# Fitting a minibinder to bacterial DinB

An arginine projects from a helix of the bacterial DNA damage-inducible protein DinB, with polar residues along its own helix and a hydrophobic patch nearby. This is the site that a 63-residue minibinder is modelled to cover.

Target sequence: MRIIPAPQPGEYPANTAEYLKLIPTDGTVLKCLQNNIFRIKDLVYSLPEEKLLFRYAPGKWSIKETLVHIMDDERIYAYRALCFARKEKQGLPGFDQNVYAKYSGADKRTLDSIFEEYEAVRKATITLFNGLPDDALERKGIGTGSFDGGSVRALAYHIAGHEMHHYFVIKNKYLVM

Starting binder: SEEEKEEIRKEFMKLENELLDANGGKLTPASAAILKKEFGDSIKVVYILDKNGKPKSYLFFFN

The predicted pose of the binder on its target:
Amino acid sequence: MRIIPAPQPGEYPANTAEYLKLIPTDGTVLKCLQNNIFRIKDLVYSLPEEKLLFRYAPGKWSIKETLVHIMDDERIYAYRALCFARKEKQGLPGFDQNVYAKYSGADKRTLDSIFEEYEAVRKATITLFNGLPDDALERKGIGTGSFDGGSVRALAYHIAGHEMHHYFVIKNKYLVM
Amino acid sequence: SEEEKEEIRKEFMKLENELLDANGGKLTPASAAILKKEFGDSIKVVYILDKNGKPKSYLFFFN
Repeated sequence: MRIIPAPQPGEYPANTAEYLKLIPTDGTVLKCLQNNIFRIKDLVYSLPEEKLLFRYAPGKWSIKETLVHIMDDERIYAYRALCFARKEKQGLPGFDQNVYAKYSGADKRTLDSIFEEYEAVRKATITLFNGLPDDALERKGIGTGSFDGGSVRALAYHIAGHEMHHYFVIKNKYLVM
Repeated sequence: SEEEKEEIRKEFMKLENELLDANGGKLTPASAAILKKEFGDSIKVVYILDKNGKPKSYLFFFN
């Protein structure tokens, strides 16, 4: 696993700064991505279907929609990391996460189907970052949405921290011990 | 403080990552015992039981 030093101030927007608080910043971000999927699986595979479909308040996602949202976010921001690493100059679009969750069909999927996709997306993300040239990690770009500007390496940390944010949401709001 | 809680979360995740690597990606009762010993009252551990009432995995919560 490649060591990716944590981004410095100026390499990420404010909401990424909040996500950095949720993960180690010692350079082991790809190990976090590799291991976080086991944390997520352990959290949800023991839950009955009615819990997986539970919404703790009106307008909130189910656990299944949250899992698909994690994958949508990862795909969008891994693609952005690819583009920034390739010196893309144009601003990159974000996504409307509520519209994506609404049309995802997540509630009708099995956990096995969801995690088959989740594992494939995660492997693509890890291999992307592991294969970049060293000098690509600090390249910056511009986009819209929750990561509207910053560095390639900051996007690795954004993806990992965003996932851990949702892990804690599931644990603290849906599982309420 | 919030800074102390943040540091505990990061250190917990670092040790848990090492345990996951050692255990092939499994959250085991043995790992939970190690984490509870290291972090003490900073965490609460709840065991997930199998059909026979024996611990098979765990959940943790930060205090």

That arginine, Arg39, forms a salt bridge with Glu16 and a hydrogen bond with Asn17, both on the binder's first helix. The same helix runs along the target's Lys21 to Pro24 stretch, while the binder's second strand reaches target Asp42, Tyr167, Phe168 and Lys171.

All structures and effects here are computed, and none has been confirmed by experiment. Each candidate is built on the baseline, the best design so far, and compared with it.

## The first helix and the loop beyond it

Arg9Met is predicted to bind more tightly and becomes the baseline. Both side chains lie against target Leu22 and Phe168 from the first helix. With the partners unchanged, the likely gain is chemical: methionine offers these hydrophobic residues a flexible chain without bringing a charge along.

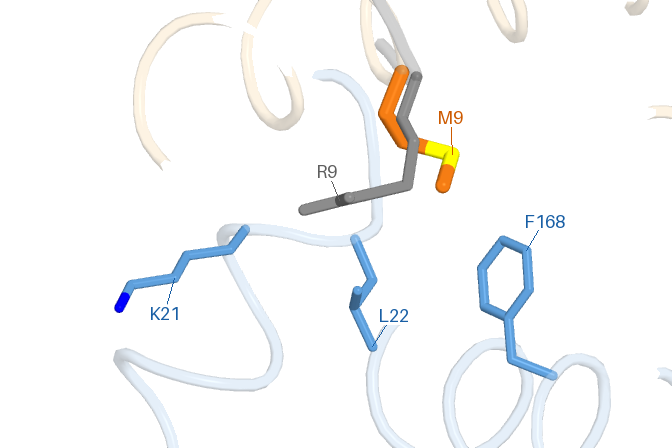
Arg9Met, with the old side chain in gray, the new one in orange, and target Lys21, Leu22 and Phe168 in blue. Only one of the repeated predictions is pictured each time, with dashes for its possible hydrogen bonds; the description keeps to bonds found in a majority of the models.

With Asn17Trp + Asp21Ser, computed binding goes down sharply. In the baseline, Asn17 hydrogen-bonds to target Asn35 and Arg39, and Asp21, a helical turn later, bonds to Asn35 and pairs with target Lys31. The candidate cannot be placed reliably, but a bulky indole and a short, uncharged serine would plausibly dismantle this network.

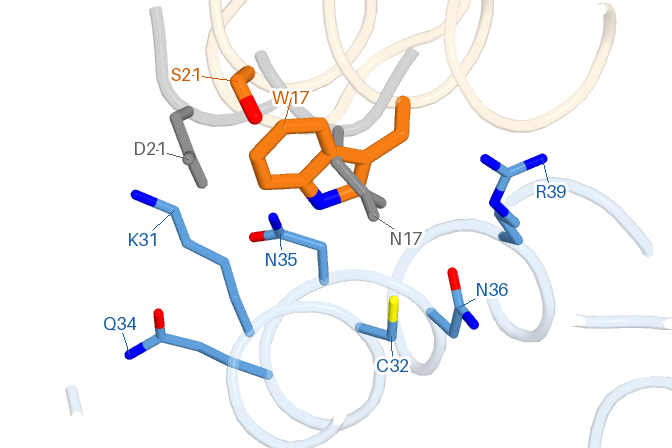
Asn17Trp + Asp21Ser beside target Lys31, Asn35 and Arg39.

Glu6His + Lys14Ile ranks better, and both substitutions are carried forward. His6 keeps the contact with target Lys21, while Ile14 stays against target Pro24 and Asp26 but gives up the lysine's salt bridge to the latter. Elsewhere, binder Leu27 gains target Phe38, and binder Phe60 leaves target Tyr167. Isoleucine may suit the proline ring, though either substitution could be responsible.

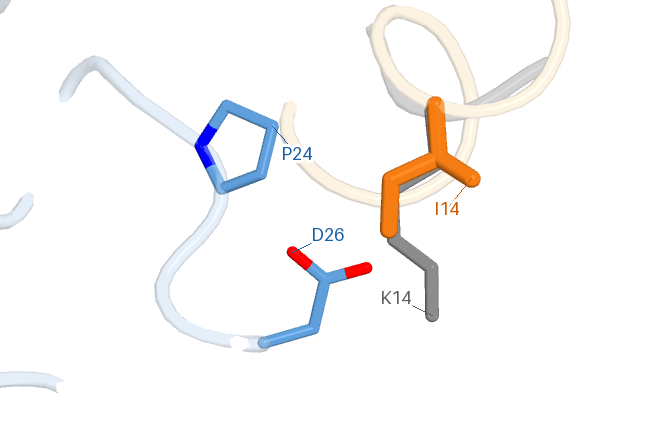
Lys14Ile next to target Pro24 and Asp26.

Asn17Asp + Leu59Ala is predicted to be strongly deleterious, and no dependable structure emerges. Aspartate keeps the shape of Asn17 but cannot donate a side-chain hydrogen bond, which may matter beside target Asn35. On the second strand, Leu59 only grazes target Leu43, Lys171 and Leu175, but shortening it could also loosen the binder's fold.

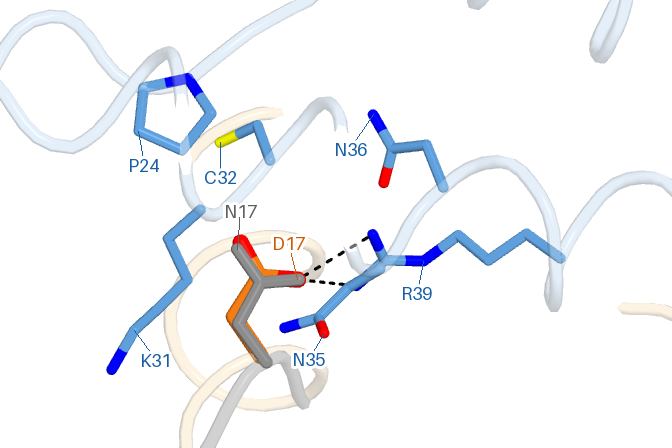
Asn17Asp among target Lys31, Asn35, Asn36 and Arg39.

Gly25Ser ranks far worse. This binder loop glycine makes only glancing contact with target Phe38, and the serine variant's placement is uncertain, so the contacts do not explain the loss. The loop may need a backbone conformation that glycine adopts more easily than other residues.

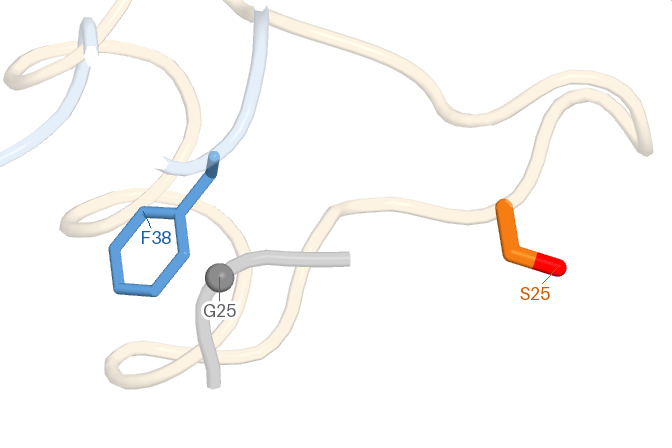
Gly25Ser near target Phe38, with the variant laid onto the baseline's pose.

Asn17His + Asp21His is predicted to bind much more weakly. Histidine can hydrogen-bond, but its ring probably cannot reproduce the original geometry at target Asn35 and Arg39, and the negative charge facing target Lys31 is gone. The predicted complex is too uncertain to show new contacts.

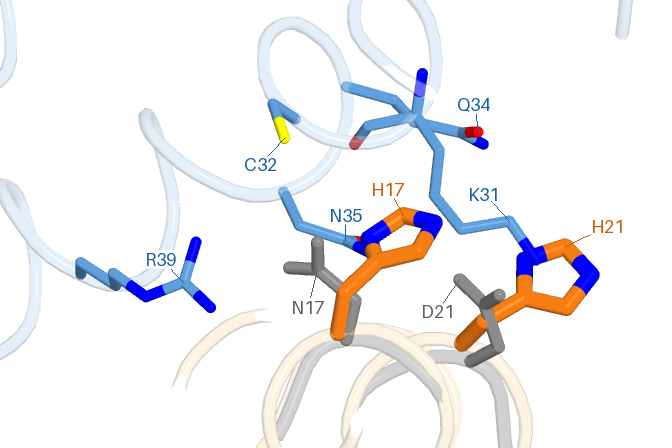
Asn17His + Asp21His overlaid on the baseline's pose, by target Lys31, Asn35 and Arg39.

For Asn17Trp + Lys56Tyr, computed binding goes down steeply. Trp17 touches target Lys31 but makes none of the asparagine's hydrogen bonds, and Tyr56, on the second strand, loses the lysine's faint contact with target Ser46. The binder shifts, separating its His6, Met13 and Ile14 from target Lys21, Ile23 and Asp26, respectively. The indole may be levering the helix out of position, although its effect is not isolated.

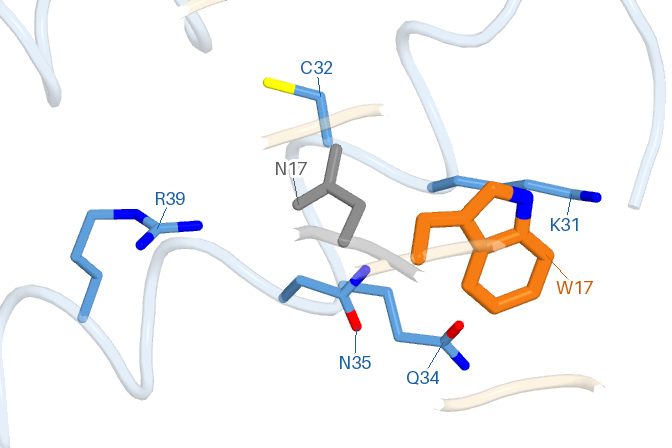
Asn17Trp facing target Lys31, Asn35 and Arg39.

## The hydrophobic patch and its flanks

Met13Val + Val46Ile ranks much worse. From the first helix, Met13 reaches target Ile23, Pro24 and Met164, whereas valine reaches only Pro24. Binder Leu27 also loses target Phe38, though binder Phe62 gains target Phe168. Position 46, on the first strand, has no consistent target contact in either form. Suspicion therefore falls on valine's short reach and poor helix propensity, without excluding an effect of Ile46 on the fold.

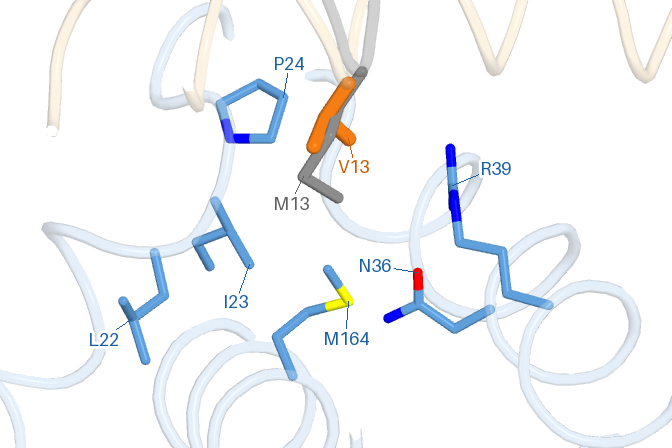
Met13Val with target Ile23, Pro24, Arg39 and Met164.

Leu27Met + Phe61Leu is predicted to bind more weakly. Loop residue Leu27 rests on target Phe38 and Asp42, and strand residue Phe61 on target Lys171; neither replacement holds a steady contact. The binder moves, rearranging its contacts along the target's Lys21 to Pro24 stretch. Its Glu2 gains a hydrogen bond to target Asn172, but its Lys5 approaches the like charge of Lys171. The original pair may help set the binder's orientation.

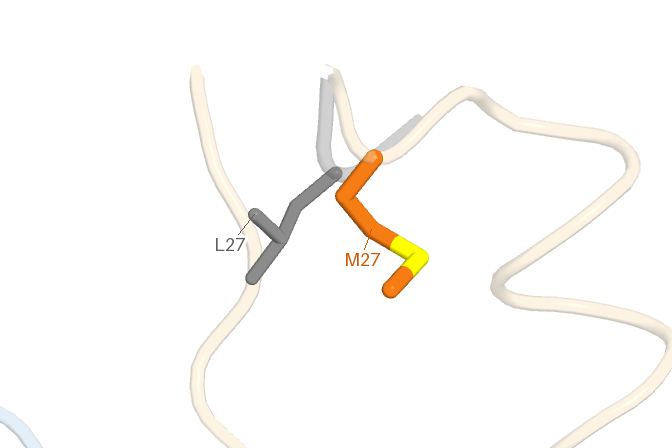
Leu27Met, with the old binder laid onto the new pose and no target residue near enough to draw.

With Lys10Ser + Met13Phe, computed binding goes up, and this candidate becomes the baseline. Phe13 retains target Pro24 and Met164, gives up Ile23, and adds contacts with Arg39 and Phe168. Ser10 keeps Pro24 but releases target Lys21 and Ile23. Binder His6 now hydrogen-bonds to the backbone of target Leu20 and Ile23, and binder Phe60 regains target Tyr167. The aromatic ring may fill the patch better while serine makes room for His6, but the two contributions cannot be separated.

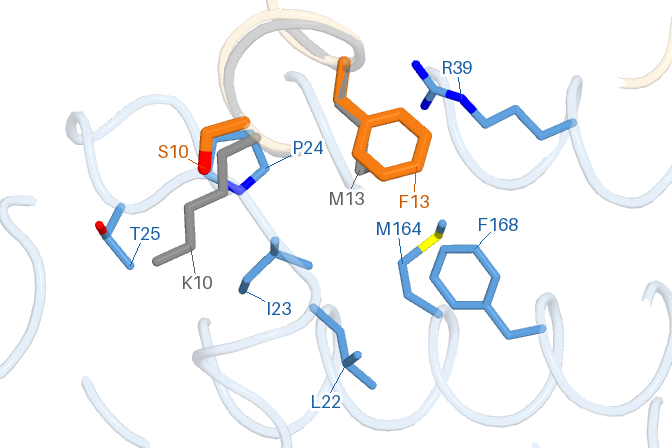
Lys10Ser + Met13Phe against target Ile23, Pro24, Arg39, Met164 and Phe168.

Phe13Trp + Gly25Lys is predicted to be highly deleterious, leaving the binder without a well-defined position. Tryptophan may be too large for the space between target Pro24, Arg39, Met164 and Phe168. However, replacing Gly25 near target Phe38 is already costly with serine, so this says little about the size limit at position 13.

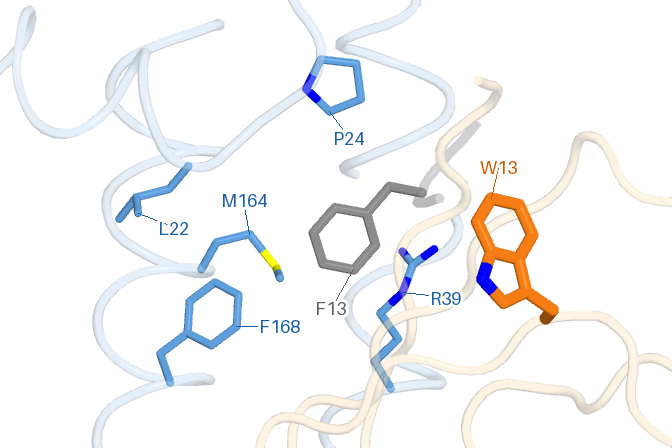
Phe13Trp superposed on the baseline's pose, amid target Pro24, Arg39, Met164 and Phe168.

Ser10Lys + Tyr58Phe ranks far worse. Lys10 recovers target Lys21 and Ile23, and the hydrogen bonds from binder His6 to the target backbone disappear, supporting the idea that lysine and histidine compete for space. On the second strand, Phe58 lacks the tyrosine's light contact with target Asp42, which binder Leu27 also loses, so both regions may contribute.

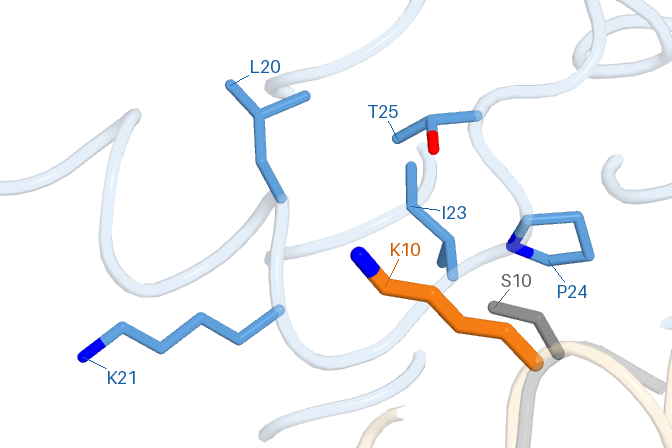
Ser10Lys alongside target Leu20, Lys21, Ile23 and Pro24.

## Along the target helix from Lys31 to Ser46

Met9Trp + Glu16Gln sends computed binding down a long way. Met9 now lies against target Leu22 and Ile23, where an indole may be hard to accommodate, and neutral glutamine cannot preserve Glu16's salt bridge to target Arg39. Without a trustworthy structure, either explanation remains open.

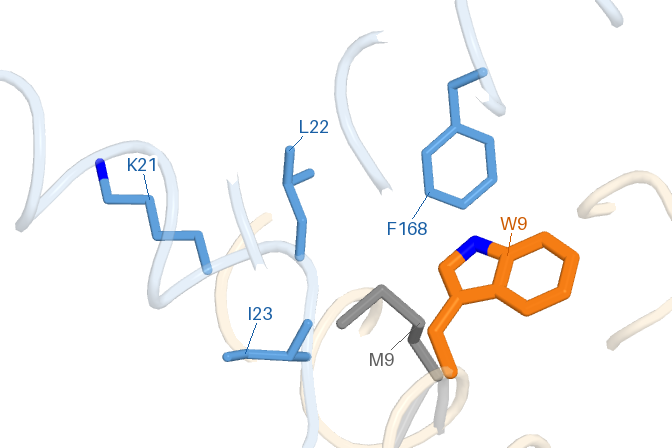
Met9Trp placed on the baseline's pose, near target Leu22, Ile23 and Phe168.

Asp21Pro + Phe60Met is predicted to bind far more weakly, and its docking is unresolved. Proline removes the carboxylate that engages target Lys31 and Asn35 and may distort the helix. Phe60 lies against target Tyr167 and has a backbone hydrogen bond with target Lys171; methionine could in principle keep that bond, but not the aromatic contact.

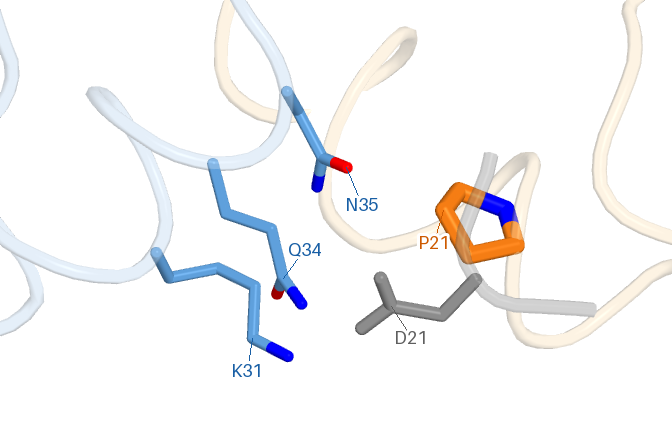
Asp21Pro laid onto the baseline's pose, opposite target Lys31, Gln34 and Asn35.

Glu16Asp + Asp21Tyr ranks much worse and yields no convincing arrangement. Asp16 retains the charge but may fall short of target Arg39, while tyrosine cannot form the salt bridge to target Lys31. Reach and charge could both be at issue.

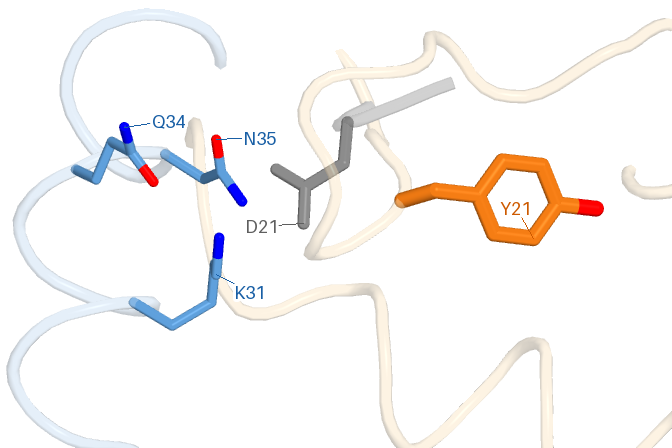
Asp21Tyr overlaid on the baseline's pose, with target Lys31, Gln34 and Asn35.

Ile48Gln is predicted to be strongly deleterious. On the first strand, isoleucine just brushes target Asp42, and glutamine brushes both Asp42 and Ser46. Binder Ser57 loses its hydrogen bond to Asp42, although binder Phe13 gains a backbone hydrogen bond with target Arg39 and binder Phe61 meets target Val176. Isoleucine may support the sheet that positions Ser57, a role that a polar side chain would fill poorly.

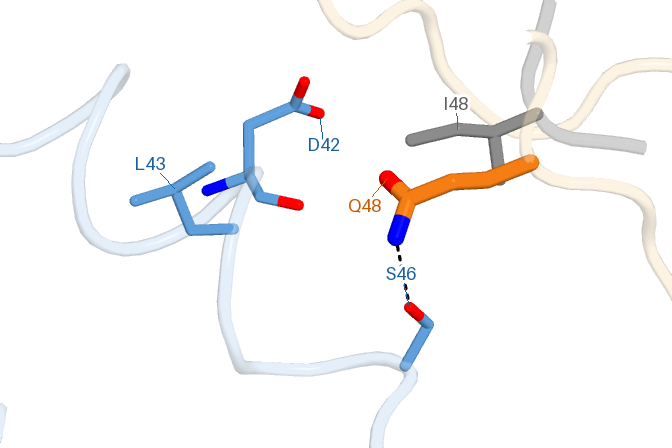
Ile48Gln close to target Asp42, Leu43 and Ser46.

With Leu20His + Leu27Tyr, computed binding goes down markedly. The binder's Leu20, on the first helix, rests against target Asn35, and its Leu27 against target Phe38 and Asp42. More polar, rigid rings may fit these places badly, though the model is too uncertain to show how.

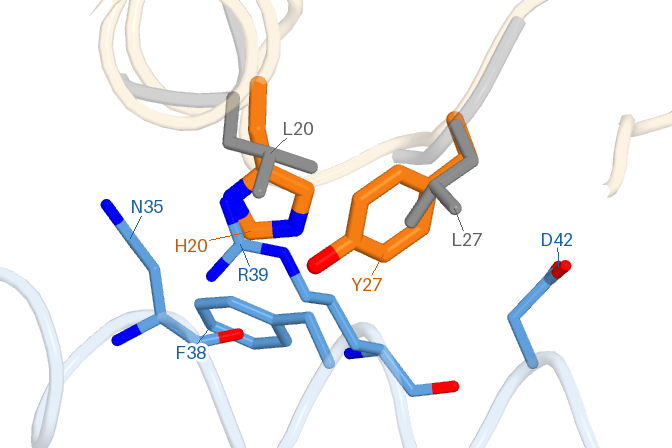
Leu20His + Leu27Tyr superposed on the baseline's pose, by target Asn35, Phe38, Arg39 and Asp42.

Asn17Phe + Leu20Gly is predicted to bind much more weakly, with no reliable orientation on the target. The phenylalanine side chain cannot replace the hydrogen bonds to target Asn35 and Arg39. Glycine removes the leucine's cover over Asn35 and probably destabilizes the helix.

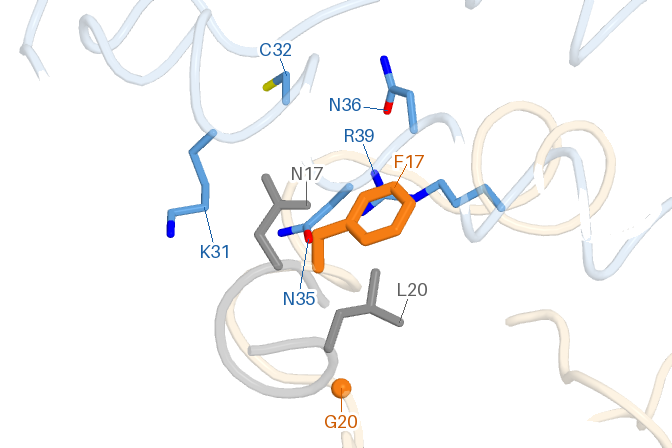
Asn17Phe + Leu20Gly placed on the baseline's pose, beside target Lys31, Asn35 and Arg39.

## The interface as a whole

The best design carries Glu6His + Arg9Met + Lys10Ser + Met13Phe + Lys14Ile, all on the first helix. It ranks far better than the start, and its interface is predicted with confidence.

Final binder: SEEEKHEIMSEFFILENELLDANGGKLTPASAAILKKEFGDSIKVVYILDKNGKPKSYLFFFN

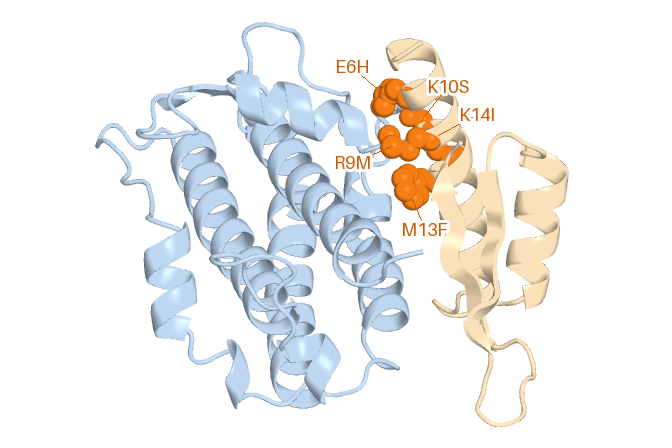
The final complex, with the target in pale blue, the binder in pale orange and the substituted side chains as orange spheres.

The predictions favor a helix with a hydrophobic section followed by a polar one. In the first, binder Met9 covers target Leu22 and Ile23, Phe13 sits among target Pro24, Arg39, Met164 and Phe168, and Ile14 flanks Pro24. A small residue at binder position 10 appears to let His6 reach the target backbone. In the second, the favored residues are Glu16 opposite target Arg39, Asn17 bridging target Asn35 and Arg39, and Asp21 engaging target Lys31 and Asn35. Binder leucines 20 and 27, Ser57 bonded to target Asp42, and binder phenylalanines 60 to 62 complete the interface.

The predictions argue most directly against serine in place of binder Gly25 and glutamine in place of Ile48, despite how little target either position touches. They also discourage disturbing the polar group at binder positions 16, 17 and 21, shortening residue 13, restoring lysine at 10, or replacing the interface leucines and phenylalanines, although that evidence comes entirely from paired substitutions.